The target is a DUF4258 domain-containing protein from Paenibacillaceae.

Target sequence: MEKTLFLKKVEEALDQQTLQMTEWASHAFWKAGFTTEHLRQLLLHPRKMTEDQEDGCEASYIIFGEKTKKAKVCISGGQVILVWLEYNKVPFIM

Starting minibinder: MDLRKLKRGLEIFGRLARAVMEGDPEKVKKIYDEFDKAIEGDRELHKFFPPLHQILFNIQQANQ

Predicted starting complex, target first:
């Protein structure tokens, strides 16, 4: 799946509130005090995306944001899944 | 599943939900730290709460 189509599906999932998070991603999200707006900015305005093969997924990408923030997102069975979220432990301005 | 941890987790989850609706991210982070410690060591609770946290994620998005 091309990057443009992949990001369109991610945006649709965020807009329709159907984006799923793994246990690992959910923990990282809440532990950091991330907001949905921070997540949206990271996922939809990547500095770089690299395809990462994942068994059972139609598509999988690692999305690189600012200041070492990155996330793995896959699409499985038409469902957009945040697999993990990684970030600097520098306190958020939140 | 440890039912005492479940009860405590649900109580803290209520406080977490209110902090999310108030739009206070620093308070959300502090309450989540309490939640995380309260359910520590129970694999079933670590699977039970993620769907509820997903609902909070969607509520937070709607408030923005």
């Amino acid at each position: 799946m091309e990057k443009t189509l992949f990001l369109k599906k991610v945006e649709e999932a965020l807009d329709q509130q159907t984006l799923q998070m793994t246990e690992w991603a959910s923990h990282a999200f809440w532990k950091a005090g991330f907001t949905t707006e921070h997540l949206r900015q990271l996922l939809l305005h990547p500095r770089k995306m690299t395809e990462d093969q994942e068994d059972g997924c139609e598509a999988s990408y690692i999305i690189f944001g600012e200041k070492t923030k990155k996330a793995k997102v896959c699409i499985s069975g038409g469902q957009v899944i945040l697999v993990w979220l990684e970030y600097n432990k520098v306190p958020f301005i939140m | 599943m440890d039912l005492r941890k479940l009860k405590r987790g649900l109580e803290i989850f209520g406080r977490l939900a209110r902090a999310v609706m108030e739009g206070d991210p620093e308070k959300v982070k502090k309450i989540y730290d309490e939640f995380d410690k309260a359910i520590e060591g129970d694999r079933e609770l670590h699977k039970f709460f993620p769907p509820l946290h997903q609902i909070l994620f969607n509520i937070q998005q709607a408030n923005q």

All structures and binding outcomes here come from computed models of the complex, not from measurement.

In terms of binding the target, Y32R is predicted to make the binder inferior to the incumbent, which for now is the starting design. Tyr32, on the binder's second helix, hydrogen-bonds to target His27 and lies against His27, Trp30 and Lys31. The arginine mutant cannot be placed reliably on the target, so its contacts are unknown. A flexible, charged chain is probably a poor stand-in for the ring.

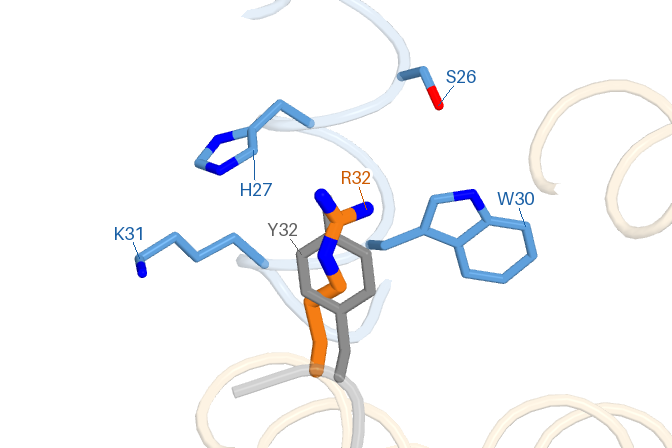
Y32R beside target His27, Trp30 and Lys31, with the old side chain in gray, the new one in orange and target residues in blue. The close-ups each come from a single predicted structure, whose polar contacts are dashed; the discussion ignores those that don't recur across predictions.

Against the incumbent, the H46A+F57L mutant loses on predicted affinity. On the binder's third helix, His46 only grazes target Glu23, while Phe57 sits among target Leu19, Met21, Phe29, Thr36 and Leu39. The mutant's binding geometry is uncertain. Shrinking the phenylalanine in this largely hydrophobic patch is the likelier cause, but the two substitutions are not separated.

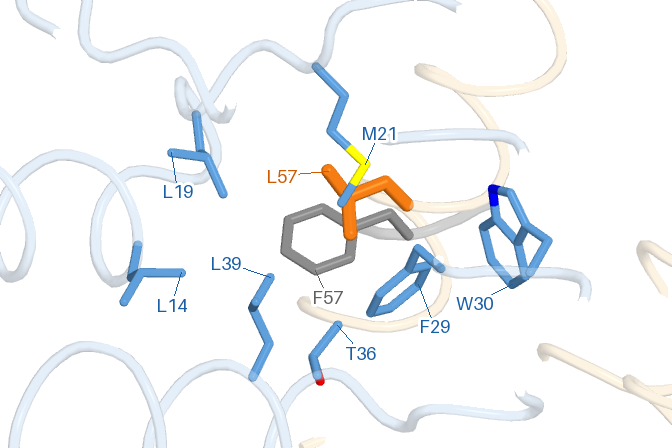
F57L among target Leu19, Met21, Phe29, Thr36 and Leu39.

In the H53L mutant, the binder's modelled hold on the target is much stronger. Both histidine and leucine at this third-helix position rest against target Trp30, so the partner does not change. Leucine's particular nonpolar shape may fit the indole ring better than a polar imidazole does. This mutant becomes the incumbent.

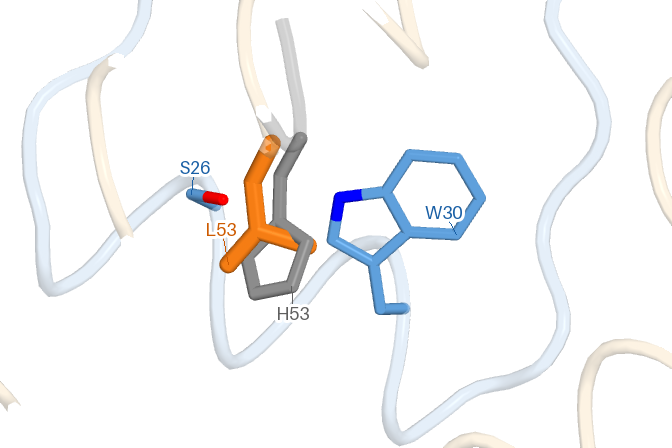
H53L next to target Ser26 and Trp30.

Mutant A62H comes out at parity in predicted affinity. Ala62, near the end of the binder's third helix, just brushes target Gln17, whereas histidine lies against it and forms a hydrogen bond. A polar contact at the edge of an interface may do little more than replace bonds to water. Ala62 stays.

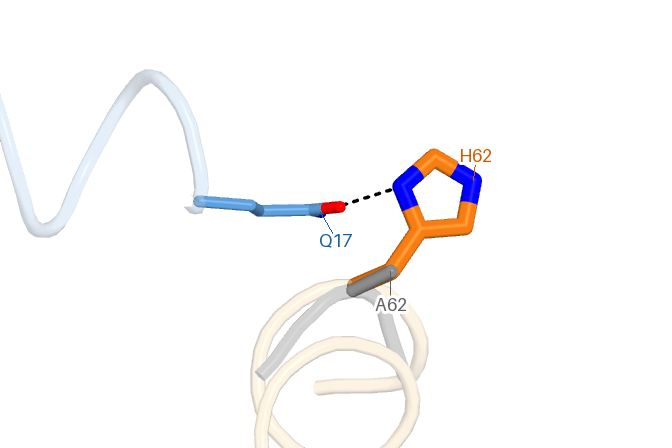
A62H next to target Gln17.

It would seem that K29F+L53Y leaves predicted affinity for the target far lower. In the incumbent, second-helix Lys29 touches target Ala32 and Gly33, and Leu53 meets target Trp30. The models give no dependable placement for the mutant. Either new ring could be too bulky for its site, and the loss cannot be assigned to one alone.

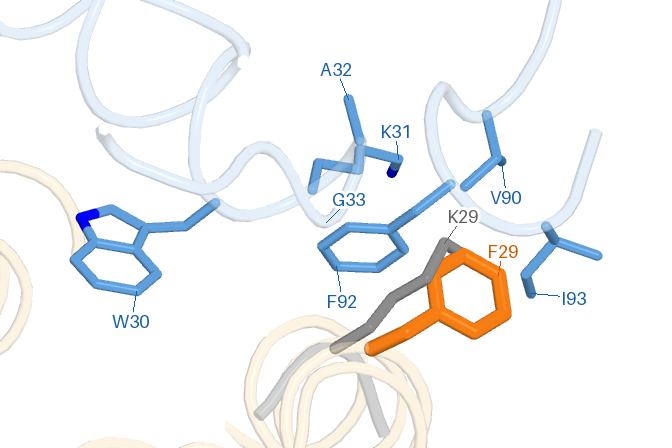
K29F near target Lys31, Ala32 and Gly33.

If P25H+Q60A goes ahead, the incumbent is expected to be outperformed as a binder of the target. At the start of the binder's second helix, His25 keeps the proline's contact with target Thr35. On the third helix, Gln60 lies against target Trp30, Thr35 and Thr36, while alanine hardly reaches Thr36. Reduced contact does not explain a gain, though removing a partly buried polar group or favoring the helix might. Both substitutions carry forward, with their separate effects unknown.

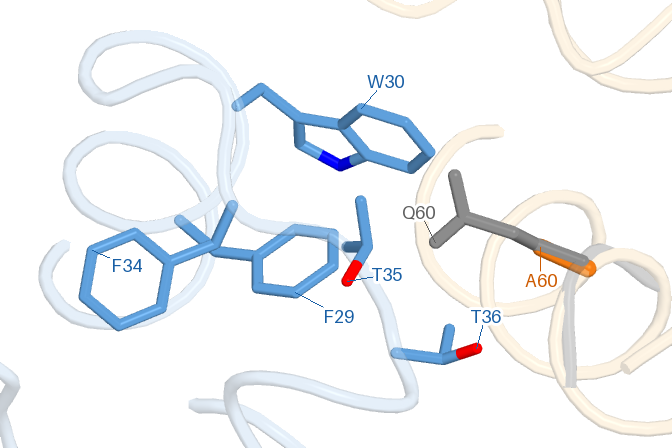
Q60A near target Trp30, Thr35 and Thr36.

For binding the target, Y32E is predicted to make the binder far inferior to the incumbent. It removes the tyrosine that hydrogen-bonds to target His27 and contacts Trp30 and Lys31, and the resulting complex is too uncertain to read. Both a positive and a negative replacement fare badly, which suggests that the ring and its hydrogen bond matter more here than charge.

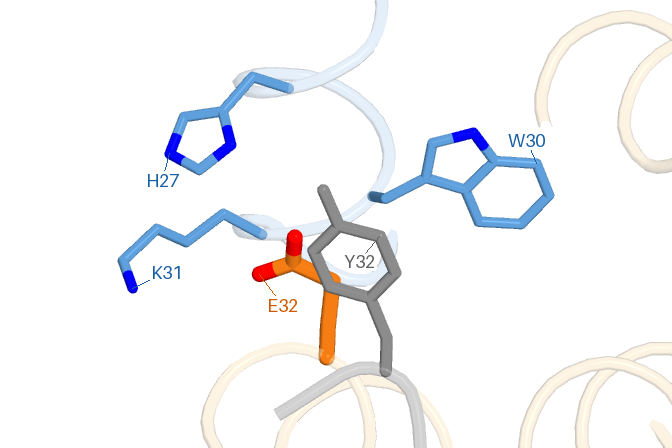
Y32E beside target His27, Trp30 and Lys31.

Set against the incumbent, the D33N+F57L mutant loses heavily on computed affinity. Asp33, on the binder's second helix, forms a salt bridge with target Lys31, which neutral asparagine scarcely contacts. Leu57 still reaches target Met21 and Phe29 but gives up Leu19, Thr36 and Leu39. Losing the charge pair and underfilling the hydrophobic patch could both contribute.

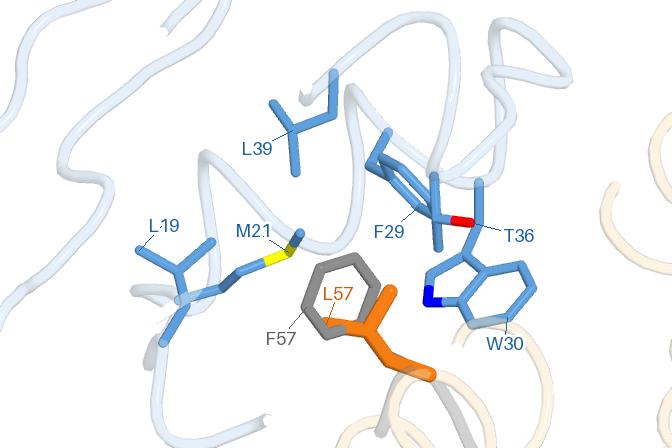
F57L with target Leu19, Met21, Phe29, Thr36 and Leu39 around it.

In the D2S+P50A mutant, the binder's predicted grip on the target is stronger. Position 2, at the binder's N-terminus, has no lasting target contact as either residue. In the third helix, Pro50 only skims target Glu23, while alanine settles against it. Alanine also restores a backbone NH and may allow a more regular helix, although neither substitution is tested alone. The pair joins the incumbent.

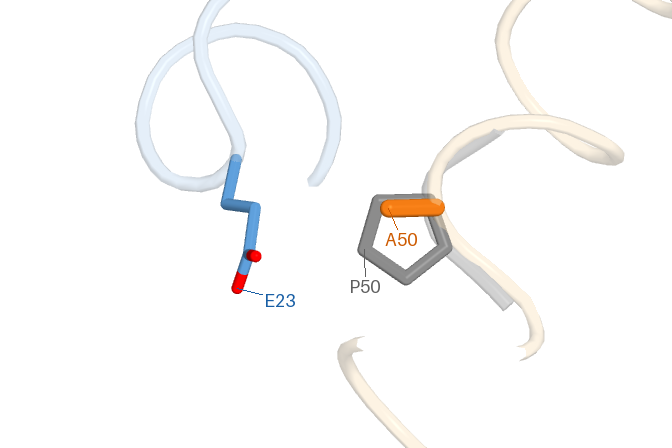
P50A next to target Glu23.

Mutant K7S yields predicted affinity parity. Position 7 lies on the binder's first helix, and neither lysine nor serine there makes a consistent contact with the target. Removing a charge away from the interface apparently matters little, and Lys7 is retained.

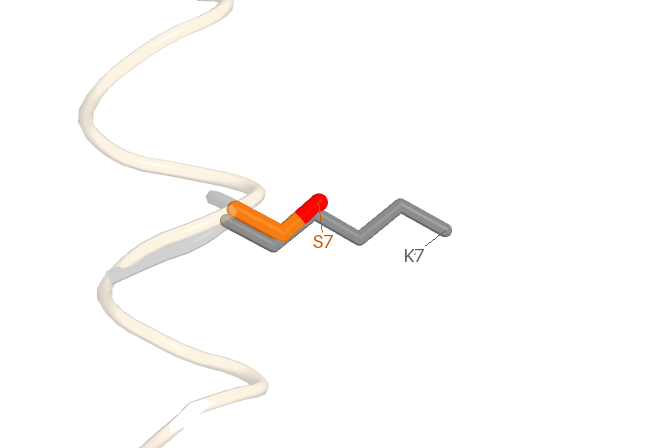
K7S, with no target residue close enough to be drawn.

E26M would seem to leave modelled affinity about where it was. Glu26, on the binder's second helix, has no regular partner on the target, whereas methionine reaches target Phe92. The pairing is chemically reasonable but may be too peripheral to help. The incumbent keeps Glu26.

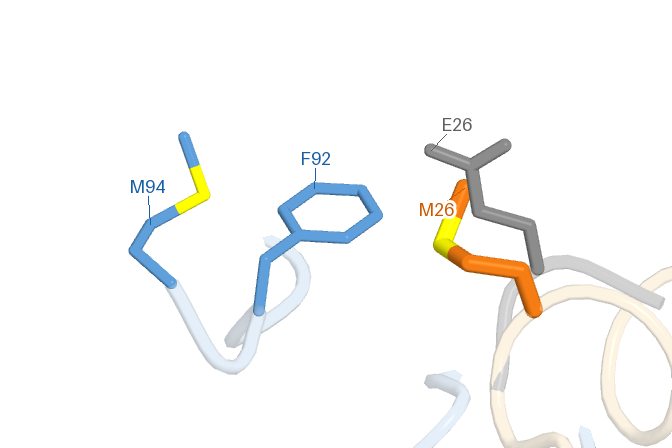
E26M near target Phe92 and Met94.

If F57E goes ahead, the incumbent is expected to remain by far the better binder. Glutamate touches target Met21, Phe29 and Trp30 but loses the phenylalanine's contacts with Leu19, Thr36 and Leu39. Binder Ala50 also parts from target Glu23. This substitution isolates position 57, where a carboxylate probably pays heavily for shedding water while filling the nonpolar patch less well.

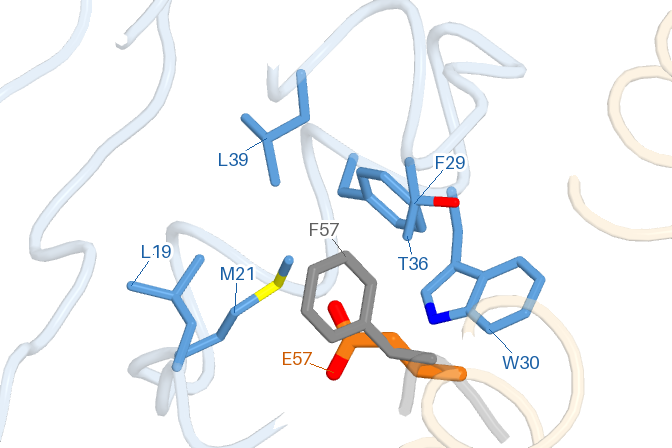
F57E among target Leu19, Met21, Phe29, Trp30, Thr36 and Leu39.

In terms of predicted binding, L56F+A62V makes the binder inferior to the incumbent. Third-helix position 56 contacts target Trp30 as either leucine or phenylalanine, and position 62 stays in marginal contact with target Gln17, so the contacts do not account for the loss. Crowding by the larger ring and valine's weaker helix preference are both possible causes.

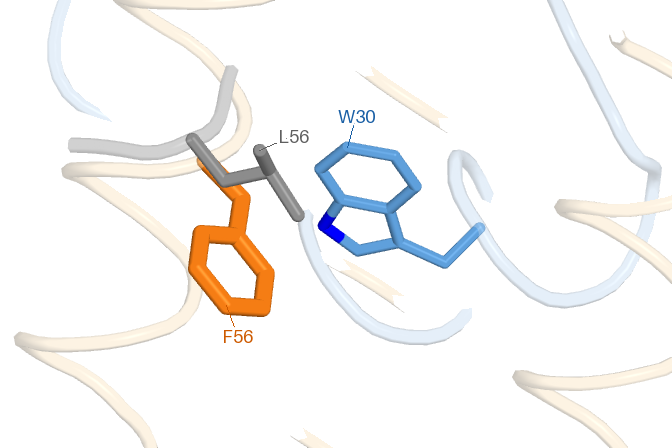
L56F next to target Trp30.

Against the incumbent, the L53P+Q64H mutant loses by a wide margin on predicted affinity. Pro53 meets target Ser26 and has a backbone hydrogen bond to Trp30 in place of leucine's side-chain packing. At the binder's C-terminus, Gln64 rests on target Thr36, while histidine only grazes Thr36 and Gln17. Elsewhere, binder Gln54 loses its hydrogen bond to the target's Leu19 backbone and its contact with Gln20, and binder Gln61 leaves Thr36. Proline may be distorting the third helix, though a share for His64 cannot be excluded.

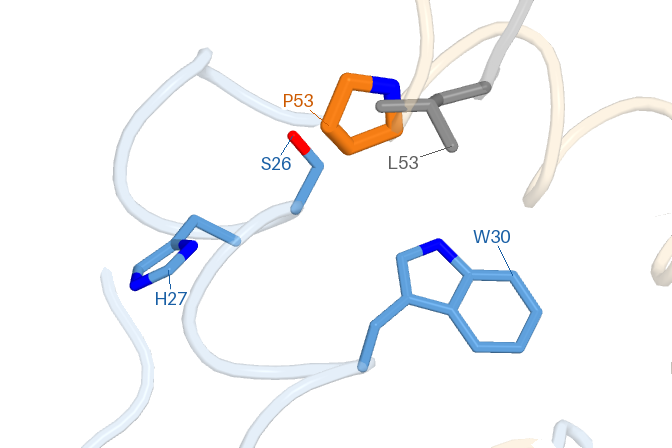
L53P near target Ser26, His27 and Trp30.

In the L53I mutant, the binder's computed hold on the target is much weaker. Isoleucine still contacts target Trp30, but target His27 now hydrogen-bonds to binder Asp36 instead of Tyr32. Since the two side chains are isomers, hydrophobicity alone is evidently not enough. Branching next to the backbone may seat the helix differently against Trp30 and disturb the neighboring contacts.

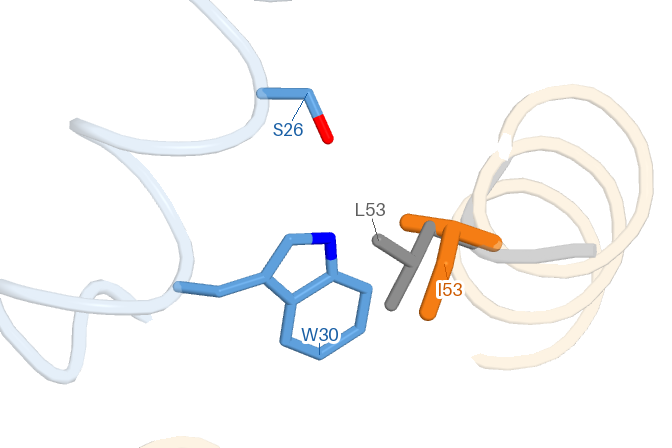
L53I next to target Ser26 and Trp30.

Mutant Q61L brings a gain in predicted affinity. Gln61, late in the binder's third helix, hydrogen-bonds to the backbone of target Leu14 and touches Thr36. Leucine gives up that bond and nestles against Leu14, Gln17 and Thr36. The added nonpolar packing appears to be worth more than the hydrogen bond, and the substitution is kept.

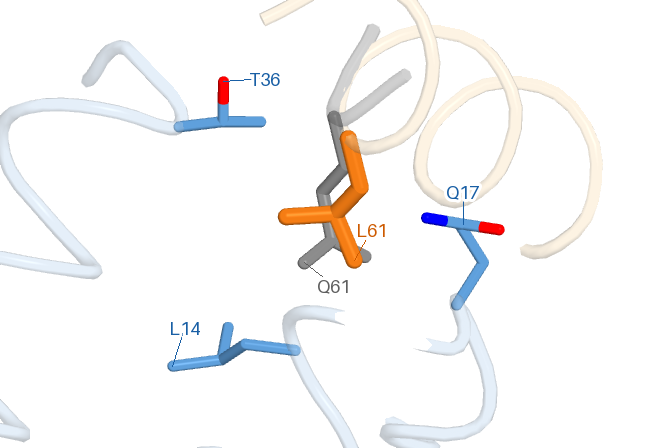
Q61L among target Leu14, Gln17 and Thr36.

The best design overall carries D2S+P25H+P50A+H53L+Q60A+Q61L. It has a confidently modelled interface and is predicted to bind far better than the starting design.

Final sequence: MSLRKLKRGLEIFGRLARAVMEGDHEKVKKIYDEFDKAIEGDRELHKFFAPLLQILFNIALANQ

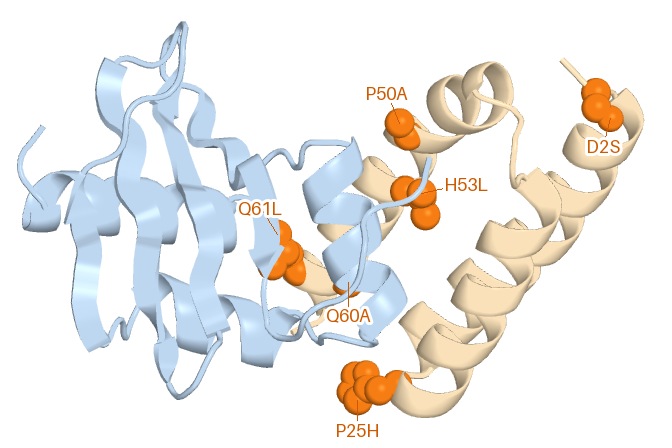
The whole final complex, with the target in pale blue, the binder in pale orange and the side chains that differ from the start as orange spheres.

The predictions favor a binder that surrounds target Trp30 with well-fitted side chains: Val20, Val28, Tyr32, Leu53 and Leu56. Position 53 specifically prefers leucine, and position 32 does best with tyrosine, which also hydrogen-bonds to target His27. Binder Phe57 supplies a large hydrophobic ring for the patch around target Leu19, Met21, Phe29 and Leu39, and Leu61 extends the nonpolar contact to target Leu14. Around this core, the best design keeps binder Asp33 and Asp36 paired with target Lys31, and binder Gln54 bonded to the target backbone at Leu19 and Met21. Alanine at binder positions 50 and 60 is favored only as part of paired substitutions.

The models argue against charge at binder positions 32 and 57, and against isoleucine or histidine at 53. With less certainty, since each came with another substitution, they also disfavor tyrosine or proline at 53, phenylalanine at 56, leucine at 57 and loss of the acid at 33. Extra contacts at the rim, from binder positions 26 and 62, bring no clear predicted benefit.